# Editing a minibinder against pullulanase

The target is pullulanase from Savagea, possibly a single domain of it: MEIQLKEIERIEDPTGILAGVREEVHFVVRFEDEEDELYRADGIGVRLLIHVDEQAILAHFIYETADGAILQYELDEDELQALYEHYAQNK

The starting design is an 88-residue minibinder: QKYISIYFVLEIFANLKKKVDKMKDLSPAKKEAVKKIIDSKIDEVKRALESYAAGKNPALPPEYPGSISVEEFLAMFDTVLDAINSNQ

The predicted pose of the binder on its target:
């Protein structure tokens, strides 16, 4: 799995209900097996919702980079951990 | 910020449900009625996500996948506040 960190965005709760700091992290990810259903020549988009203080992934979703269409797949724990480590090393 | 991620909206509404449970000036029946309204908004948001997965994306910039406008979200939120603040 090739990982490209594209952006880290501090996000604000416009209602003021949530405590703690959140960030949304944008990756482009390319799977190496061309027979993988998630394989794209230019990669796929992955967004993580991060609770910064708890060091936790609160949610993630996967999407087509060309048009933003949401893909109905979830990354496994090892894939999510690899993304979190990449984010943590580059924030 | 003109757009907000659906997943962040879901976190905010889940937290709002917890706050409603802790409100001492609301009856148990009103707490349940307000939570049903919150669940209805959560369902609206999840249907938007399903539409995106089906390729029926609204006219959003490509850099905001899985998002709704902040204005749309705040209108949903205001509906819940109106229910909380109604007499009885």

All structures and binding effects here are predictions from computer-built interfaces, and none is measured.

Variant 1. The edit F77M, in the binder's third helix, gives a poorer predicted binder than the starting design, which remains the current lead. Phe77 rests against Thr15 and Ile17 in a target loop, and methionine reaches the same residues. Since the partners are unchanged, the difference may lie in shape, with a flat, rigid ring covering this patch better than a flexible chain.

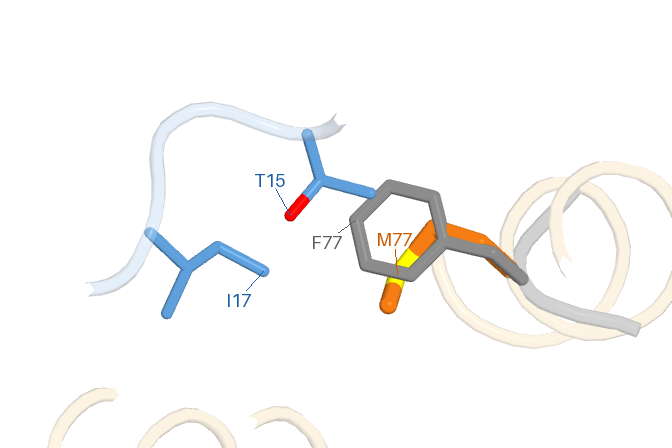
The F77M edit, with the old side chain in gray, the new one in orange and target residues Thr15 and Ile17 in blue. Each close-up shows one of several predicted models, with close polar atoms joined by dashes; the discussion ignores those that don't recur across predictions.

Variant 2. With I4Y, in the binder's first strand, predicted affinity is about the same, and the edit is not kept. Ile4 touches the target's Pro14. Tyrosine preserves that contact, reaches target Ile11 and hydrogen bonds to the backbone of target Glu12. Among other shifts, however, the binder's Phe8 loses target Glu12 and Leu49, so gains and losses may cancel.

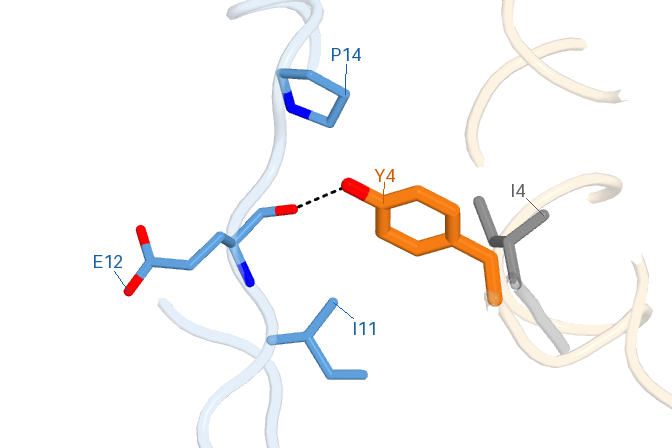
The I4Y edit beside target residues Ile11, Glu12 and Pro14.

Variant 3. N15L in the first helix and L74V in the third together lower predicted affinity, and both are dropped. The binder's Asn15 lies against target Ile17 and Leu18, whereas leucine meets only Ile17. Valine at position 74 retains the contact with target Pro14, while the binder's Phe8 slips away from target Glu12 and Asp13. The fit along this target loop may be looser, but neither edit can be blamed alone.

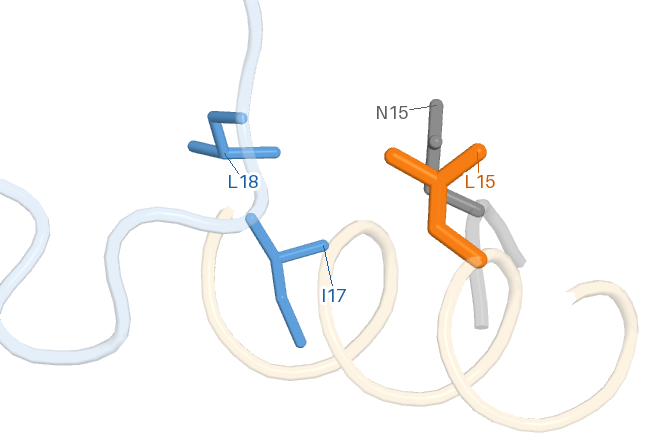
The N15L edit with target residues Ile17 and Leu18.

Variant 4. S5N, in the first strand, makes a better predicted binder, which becomes the current lead. Ser5 hydrogen bonds to Glu24 on a target strand. Asparagine keeps that bond and also nestles against the glutamate, suggesting that the longer polar side chain fills the gap more closely. Farther away, the binder's Tyr52 gains a backbone-to-backbone hydrogen bond with target Ile70, which may also contribute.

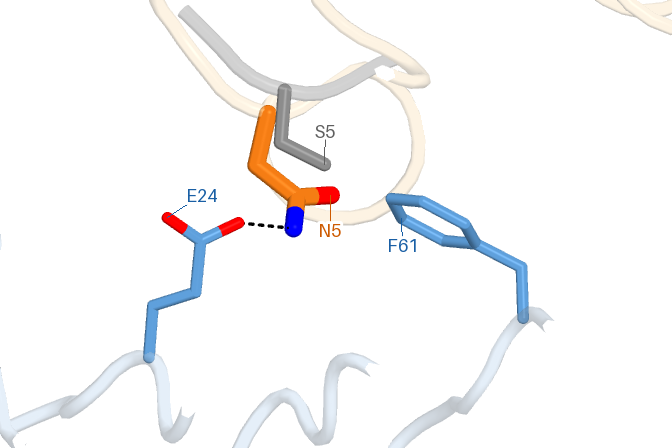
The S5N edit with target residues Glu24 and Phe61.

Variant 5. After L16Y, in the first helix, predicted affinity falls, so leucine stays. In the current lead, Leu16 only grazes the target's Ile17. Tyrosine makes fuller contact, but the binder's Ile12 loses its own contact with Ile17. The large ring may simply displace a neighbor that fits this spot better.

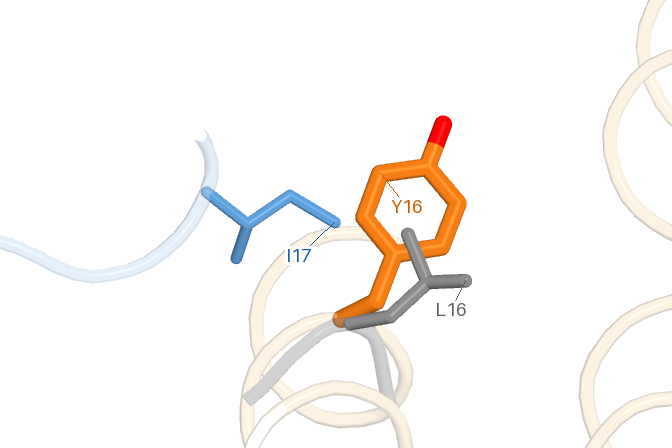
The L16Y edit next to target residue Ile17.

Variant 6. The paired loop edits P65V and G66I produce a far poorer predicted binder and are discarded. The binder's Pro65 sits against target Arg47, Phe61, Tyr63 and Gly68, of which valine retains only Gly68. Isoleucine at position 66 presses on target Phe61 and Ile70, which glycine hardly reaches, but the backbone bond from binder Tyr52 to Ile70 disappears. Proline and glycine both have unusual backbone preferences, so replacing them with branched residues plausibly reshapes the loop. Their separate costs are unknown.

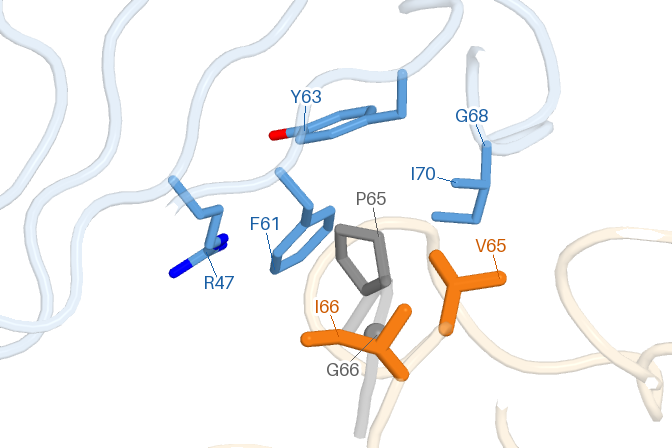
The P65V and G66I edits among target residues Arg47, Phe61, Tyr63, Gly68 and Ile70.

Variant 7. When I12V and N15A are made together in the first helix, predicted affinity rises, and both join S5N in the current lead. The binder's Ile12 contacts target Asp13, Ile17 and Leu18, and valine exchanges Asp13 for Thr15. Alanine at position 15 only brushes target Ile17 and Leu18, where asparagine makes real contact. Smaller side chains may let the helix settle more comfortably against this target loop, although the gain cannot be assigned to either edit.

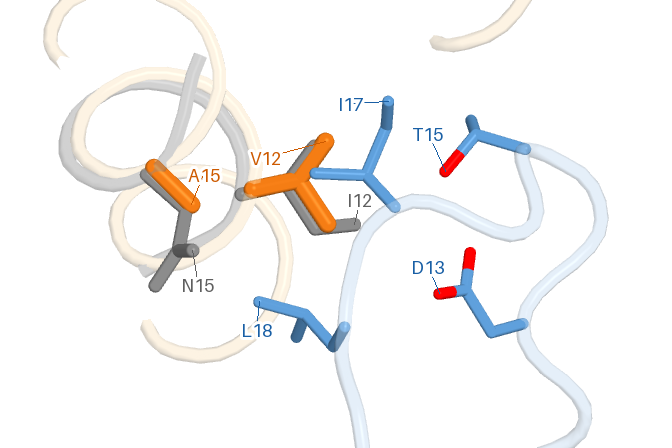
The I12V and N15A edits with target residues Asp13, Thr15, Ile17 and Leu18.

Variant 8. V12Y yields a poorer predicted binder, and valine is retained. Tyrosine keeps valine's contacts with target Thr15, Ile17 and Leu18, adds Asp13 and hydrogen bonds to Thr15. Meanwhile, the binder's Phe73 loses touch with Thr15. Crowding is a reasonable inference: a bulky residue can collect contacts of its own while spoiling the fit around it.

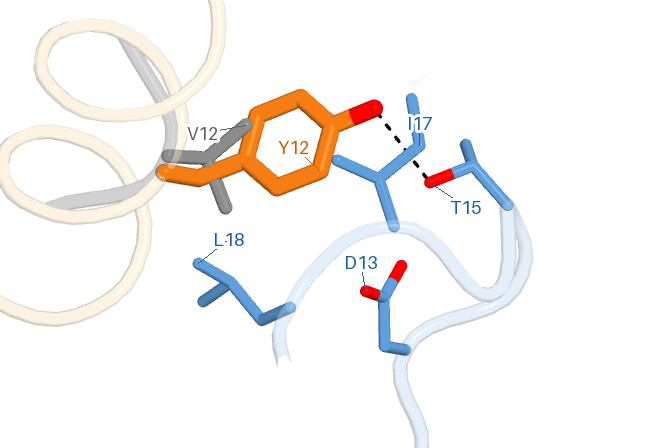
The V12Y edit with target residues Asp13, Thr15, Ile17 and Leu18.

Variant 9. Combining A53K in the second helix with P65A in the loop lowers predicted affinity, and neither is carried forward. Lysine maintains Ala53's contact with target Gln72 and adds a backbone hydrogen bond to it. Alanine at position 65 makes a backbone hydrogen bond to target Arg47 and touches Tyr63, Gly68 and Ile70, but lacks proline's contact with Phe61. The binder's Tyr52 also loses its backbone bond to target Ile70. These losses may outweigh the new bonds, though this variant does not separate the edits.

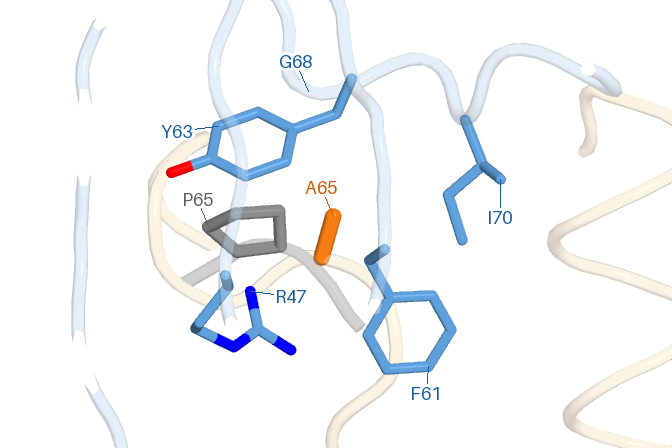
The P65A edit with target residues Arg47, Phe61, Tyr63, Gly68 and Ile70.

Variant 10. With N5F and V12I, predicted affinity falls sharply, and the current lead stands. Phenylalanine at position 5 reaches target Leu49 and Phe61, but lies against Glu24 without asparagine's hydrogen bond. Isoleucine at position 12 touches target Asp13 and Leu18, giving up Thr15 and Ile17. Covering a carboxylate without offering it a polar partner is generally costly and may explain part of the fall, but the change at position 12 could matter too.

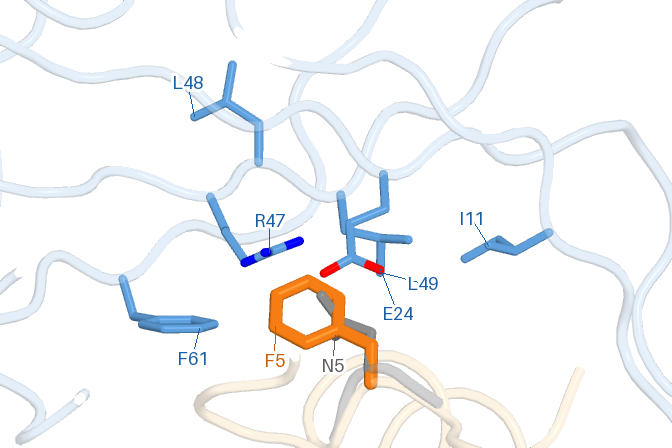
The N5F edit among target residues including Glu24, Leu49 and Phe61.

Variant 11. Q1F, at the binder's amino terminus, leaves predicted affinity essentially unchanged and is not adopted. Gln1 hydrogen bonds to the backbone of target Glu12, whereas phenylalanine finds no lasting partner. Chain ends are often mobile and exposed to water, which may be why this bond seems to be worth little.

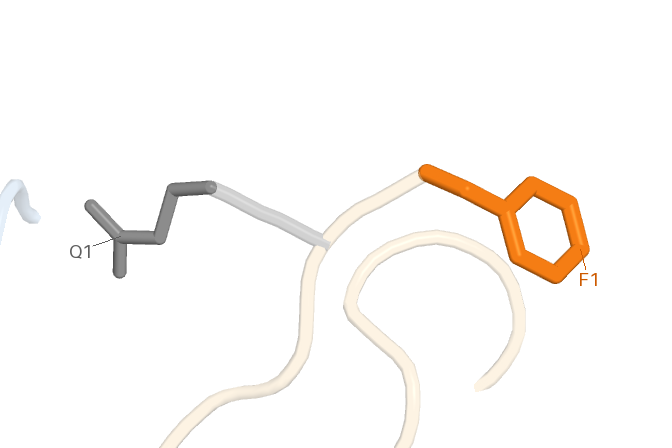
The Q1F edit, with the old binder laid onto the new pose and no target residue near enough to draw.

Variant 12. The loop edit E63K gives neither a better nor a poorer predicted binder, so glutamate stays. Glu63 makes only glancing contact with target Arg47, and lysine forms a backbone hydrogen bond to it. Such a bond needs no particular side chain, and the tolerance of a charge reversal suggests that this side chain contributes little to the interface.

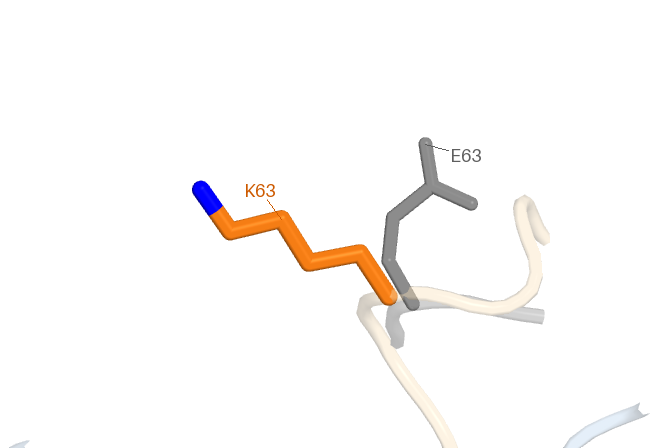
The E63K edit, with no target residue close enough to be shown.

Variant 13. E11R in the first helix, together with A53G in the second, makes a poorer predicted binder, and both are set aside. The binder's Glu11 forms a salt bridge with target Arg22 and leans on Leu18. Arginine abandons both for target Leu58, touching it and hydrogen bonding to its backbone. Glycine at position 53 largely gives up the contact with target Gln72. Losing the charge pair is a likely cost, but glycine also tends to destabilize helices, so either edit could be responsible.

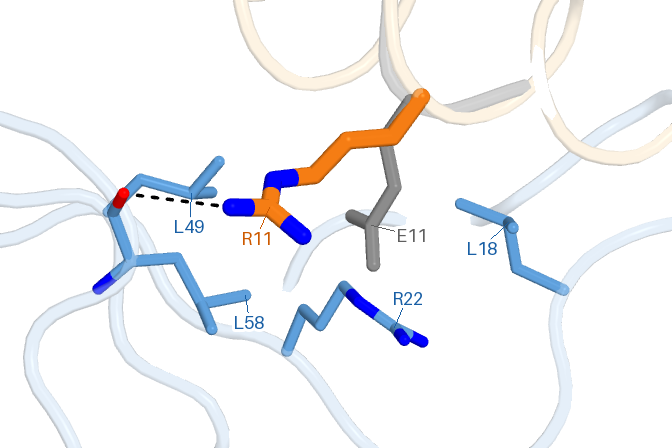
The E11R edit with target residues Leu18, Arg22, Leu49 and Leu58.

Variant 14. Under Y52G, in the second helix, predicted affinity holds about level, and the current lead is unchanged. Tyr52 lies against target Ile70 and shares a backbone hydrogen bond with it, while glycine merely skims target Ala69 and Ile70. These interactions appear dispensable, which cautions against using that bond to explain variants 4, 6 and 9.

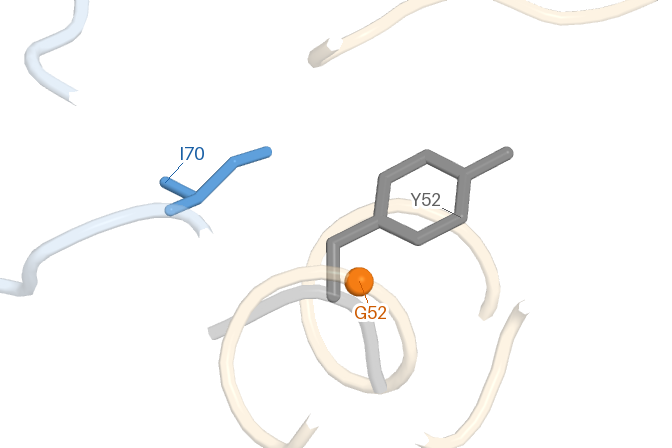
The Y52G edit beside target residue Ile70.

Variant 15. Y7R, in the first helix, results in a far poorer predicted binder and is rejected. Tyr7 covers Ala59 and Phe61 on a target strand, whereas arginine contacts only Ala59. The likely explanation is that this nonpolar patch suits an aromatic ring, and a flexible, charged side chain cannot replace the packing against Phe61.

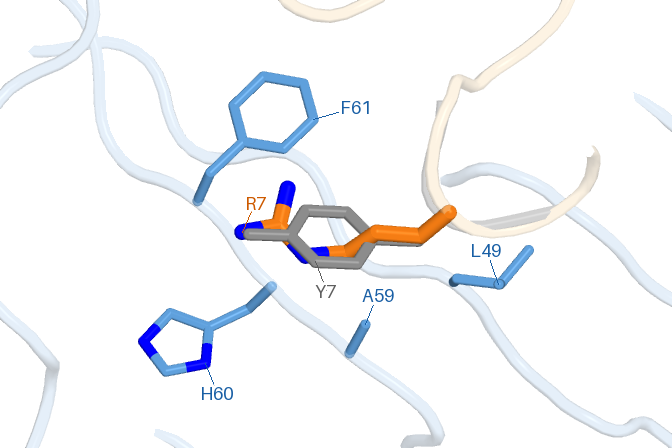
The Y7R edit with target residues Leu49, Ala59, His60 and Phe61.

Variant 16. With P65A on its own, predicted affinity falls, and proline stays. Alanine still touches target Tyr63 and Gly68 and gains a backbone hydrogen bond to Arg47, but loses proline's packing against Arg47 and Phe61. This edit is therefore enough to cause a fall without A53K, its companion in variant 9. Every replacement tried for Pro65 loses its contact with target Phe61, suggesting that the ring supplies useful surface as well as stiffness.

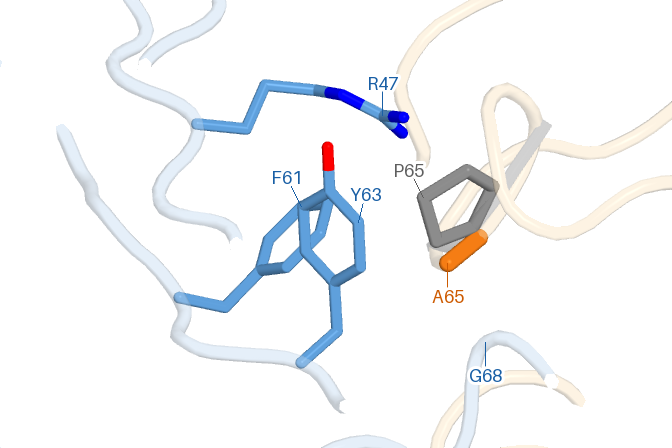
The P65A edit with target residues Arg47, Phe61, Tyr63 and Gly68.

Variant 17. Y64F, in the same binder loop, makes no appreciable difference to predicted affinity and is not kept. Both tyrosine and phenylalanine sit at the very edge of contact with target Arg47. The hydroxyl group that distinguishes them appears to have little role at the interface.

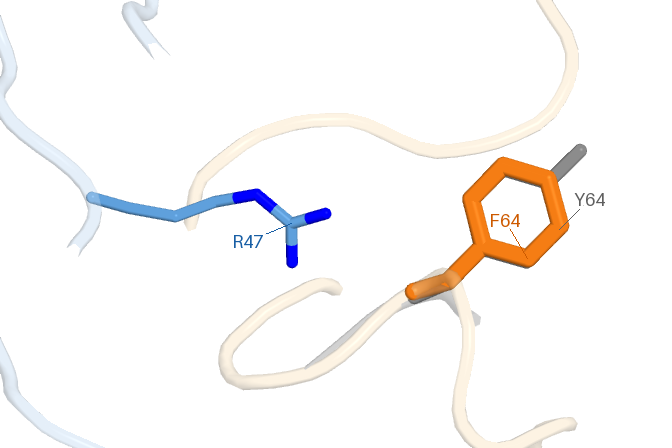
The Y64F edit near target residue Arg47.

Variant 18. Y52W gives a comparable predicted binder, so tyrosine remains. Tryptophan still rests on target Ile70 but lacks tyrosine's backbone hydrogen bond to it. With glycine and tryptophan both tolerated, side-chain size at this position seems to matter little.

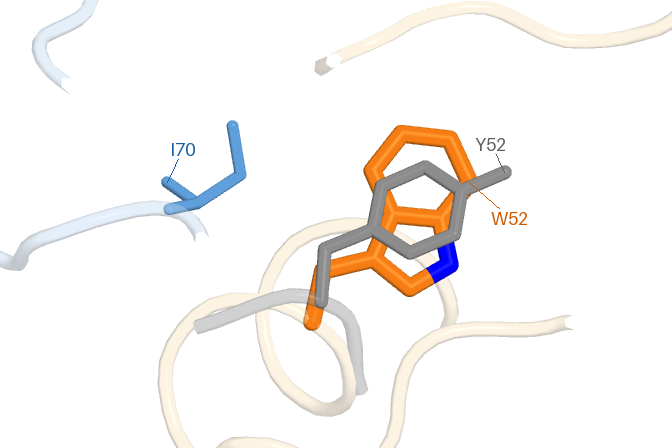
The Y52W edit beside target residue Ile70.

The best design overall is variant 7, which carries S5N, I12V and N15A. It is a far better predicted binder than the starting design, and its interface is modelled with confidence.

Its sequence is: QKYINIYFVLEVFAALKKKVDKMKDLSPAKKEAVKKIIDSKIDEVKRALESYAAGKNPALPPEYPGSISVEEFLAMFDTVLDAINSNQ

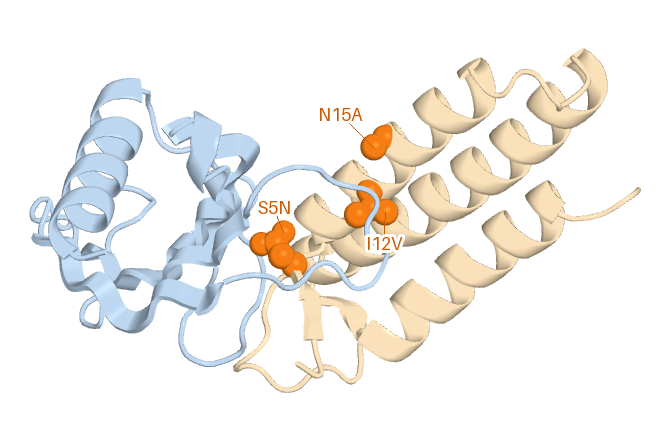
The whole final complex, with the target in pale blue, the binder in pale orange and the side chains from S5N, I12V and N15A as orange spheres.

Against this target, the predictions favor rings around the target's Phe61: an aromatic residue at binder position 7 and proline at position 65, in a loop that retains Gly66. They also favor polar partners for the charged residues on the target's strands. Asparagine at binder position 5 suits target Glu24, and glutamate at position 11 pairs with target Arg22, although the evidence for that salt bridge comes from a double edit.

Along the target loop from Pro14 to Leu18, the predictions favor the small pair Val12 and Ala15 on the binder, with leucine preferred to tyrosine at position 16 and phenylalanine to methionine at position 77. The binder's Phe8 lies across target Ile11, Asp13, Leu18, Arg22 and Leu49, and its Lys19, Phe73 and Leu74 line the loop, but none of these is tested alone. Binder positions 1, 4, 52, 63 and 64 tolerate the edits tried without benefiting from them.

The predictions argue against bulky aromatics at binder positions 12 and 16, arginine at position 7 and the removal of Pro65. Less directly, they disfavor a nonpolar ring against target Glu24 and a positive charge in place of binder Glu11. Extra contacts alone are a poor guide, since several variants gain a hydrogen bond while predicted affinity stays level or falls.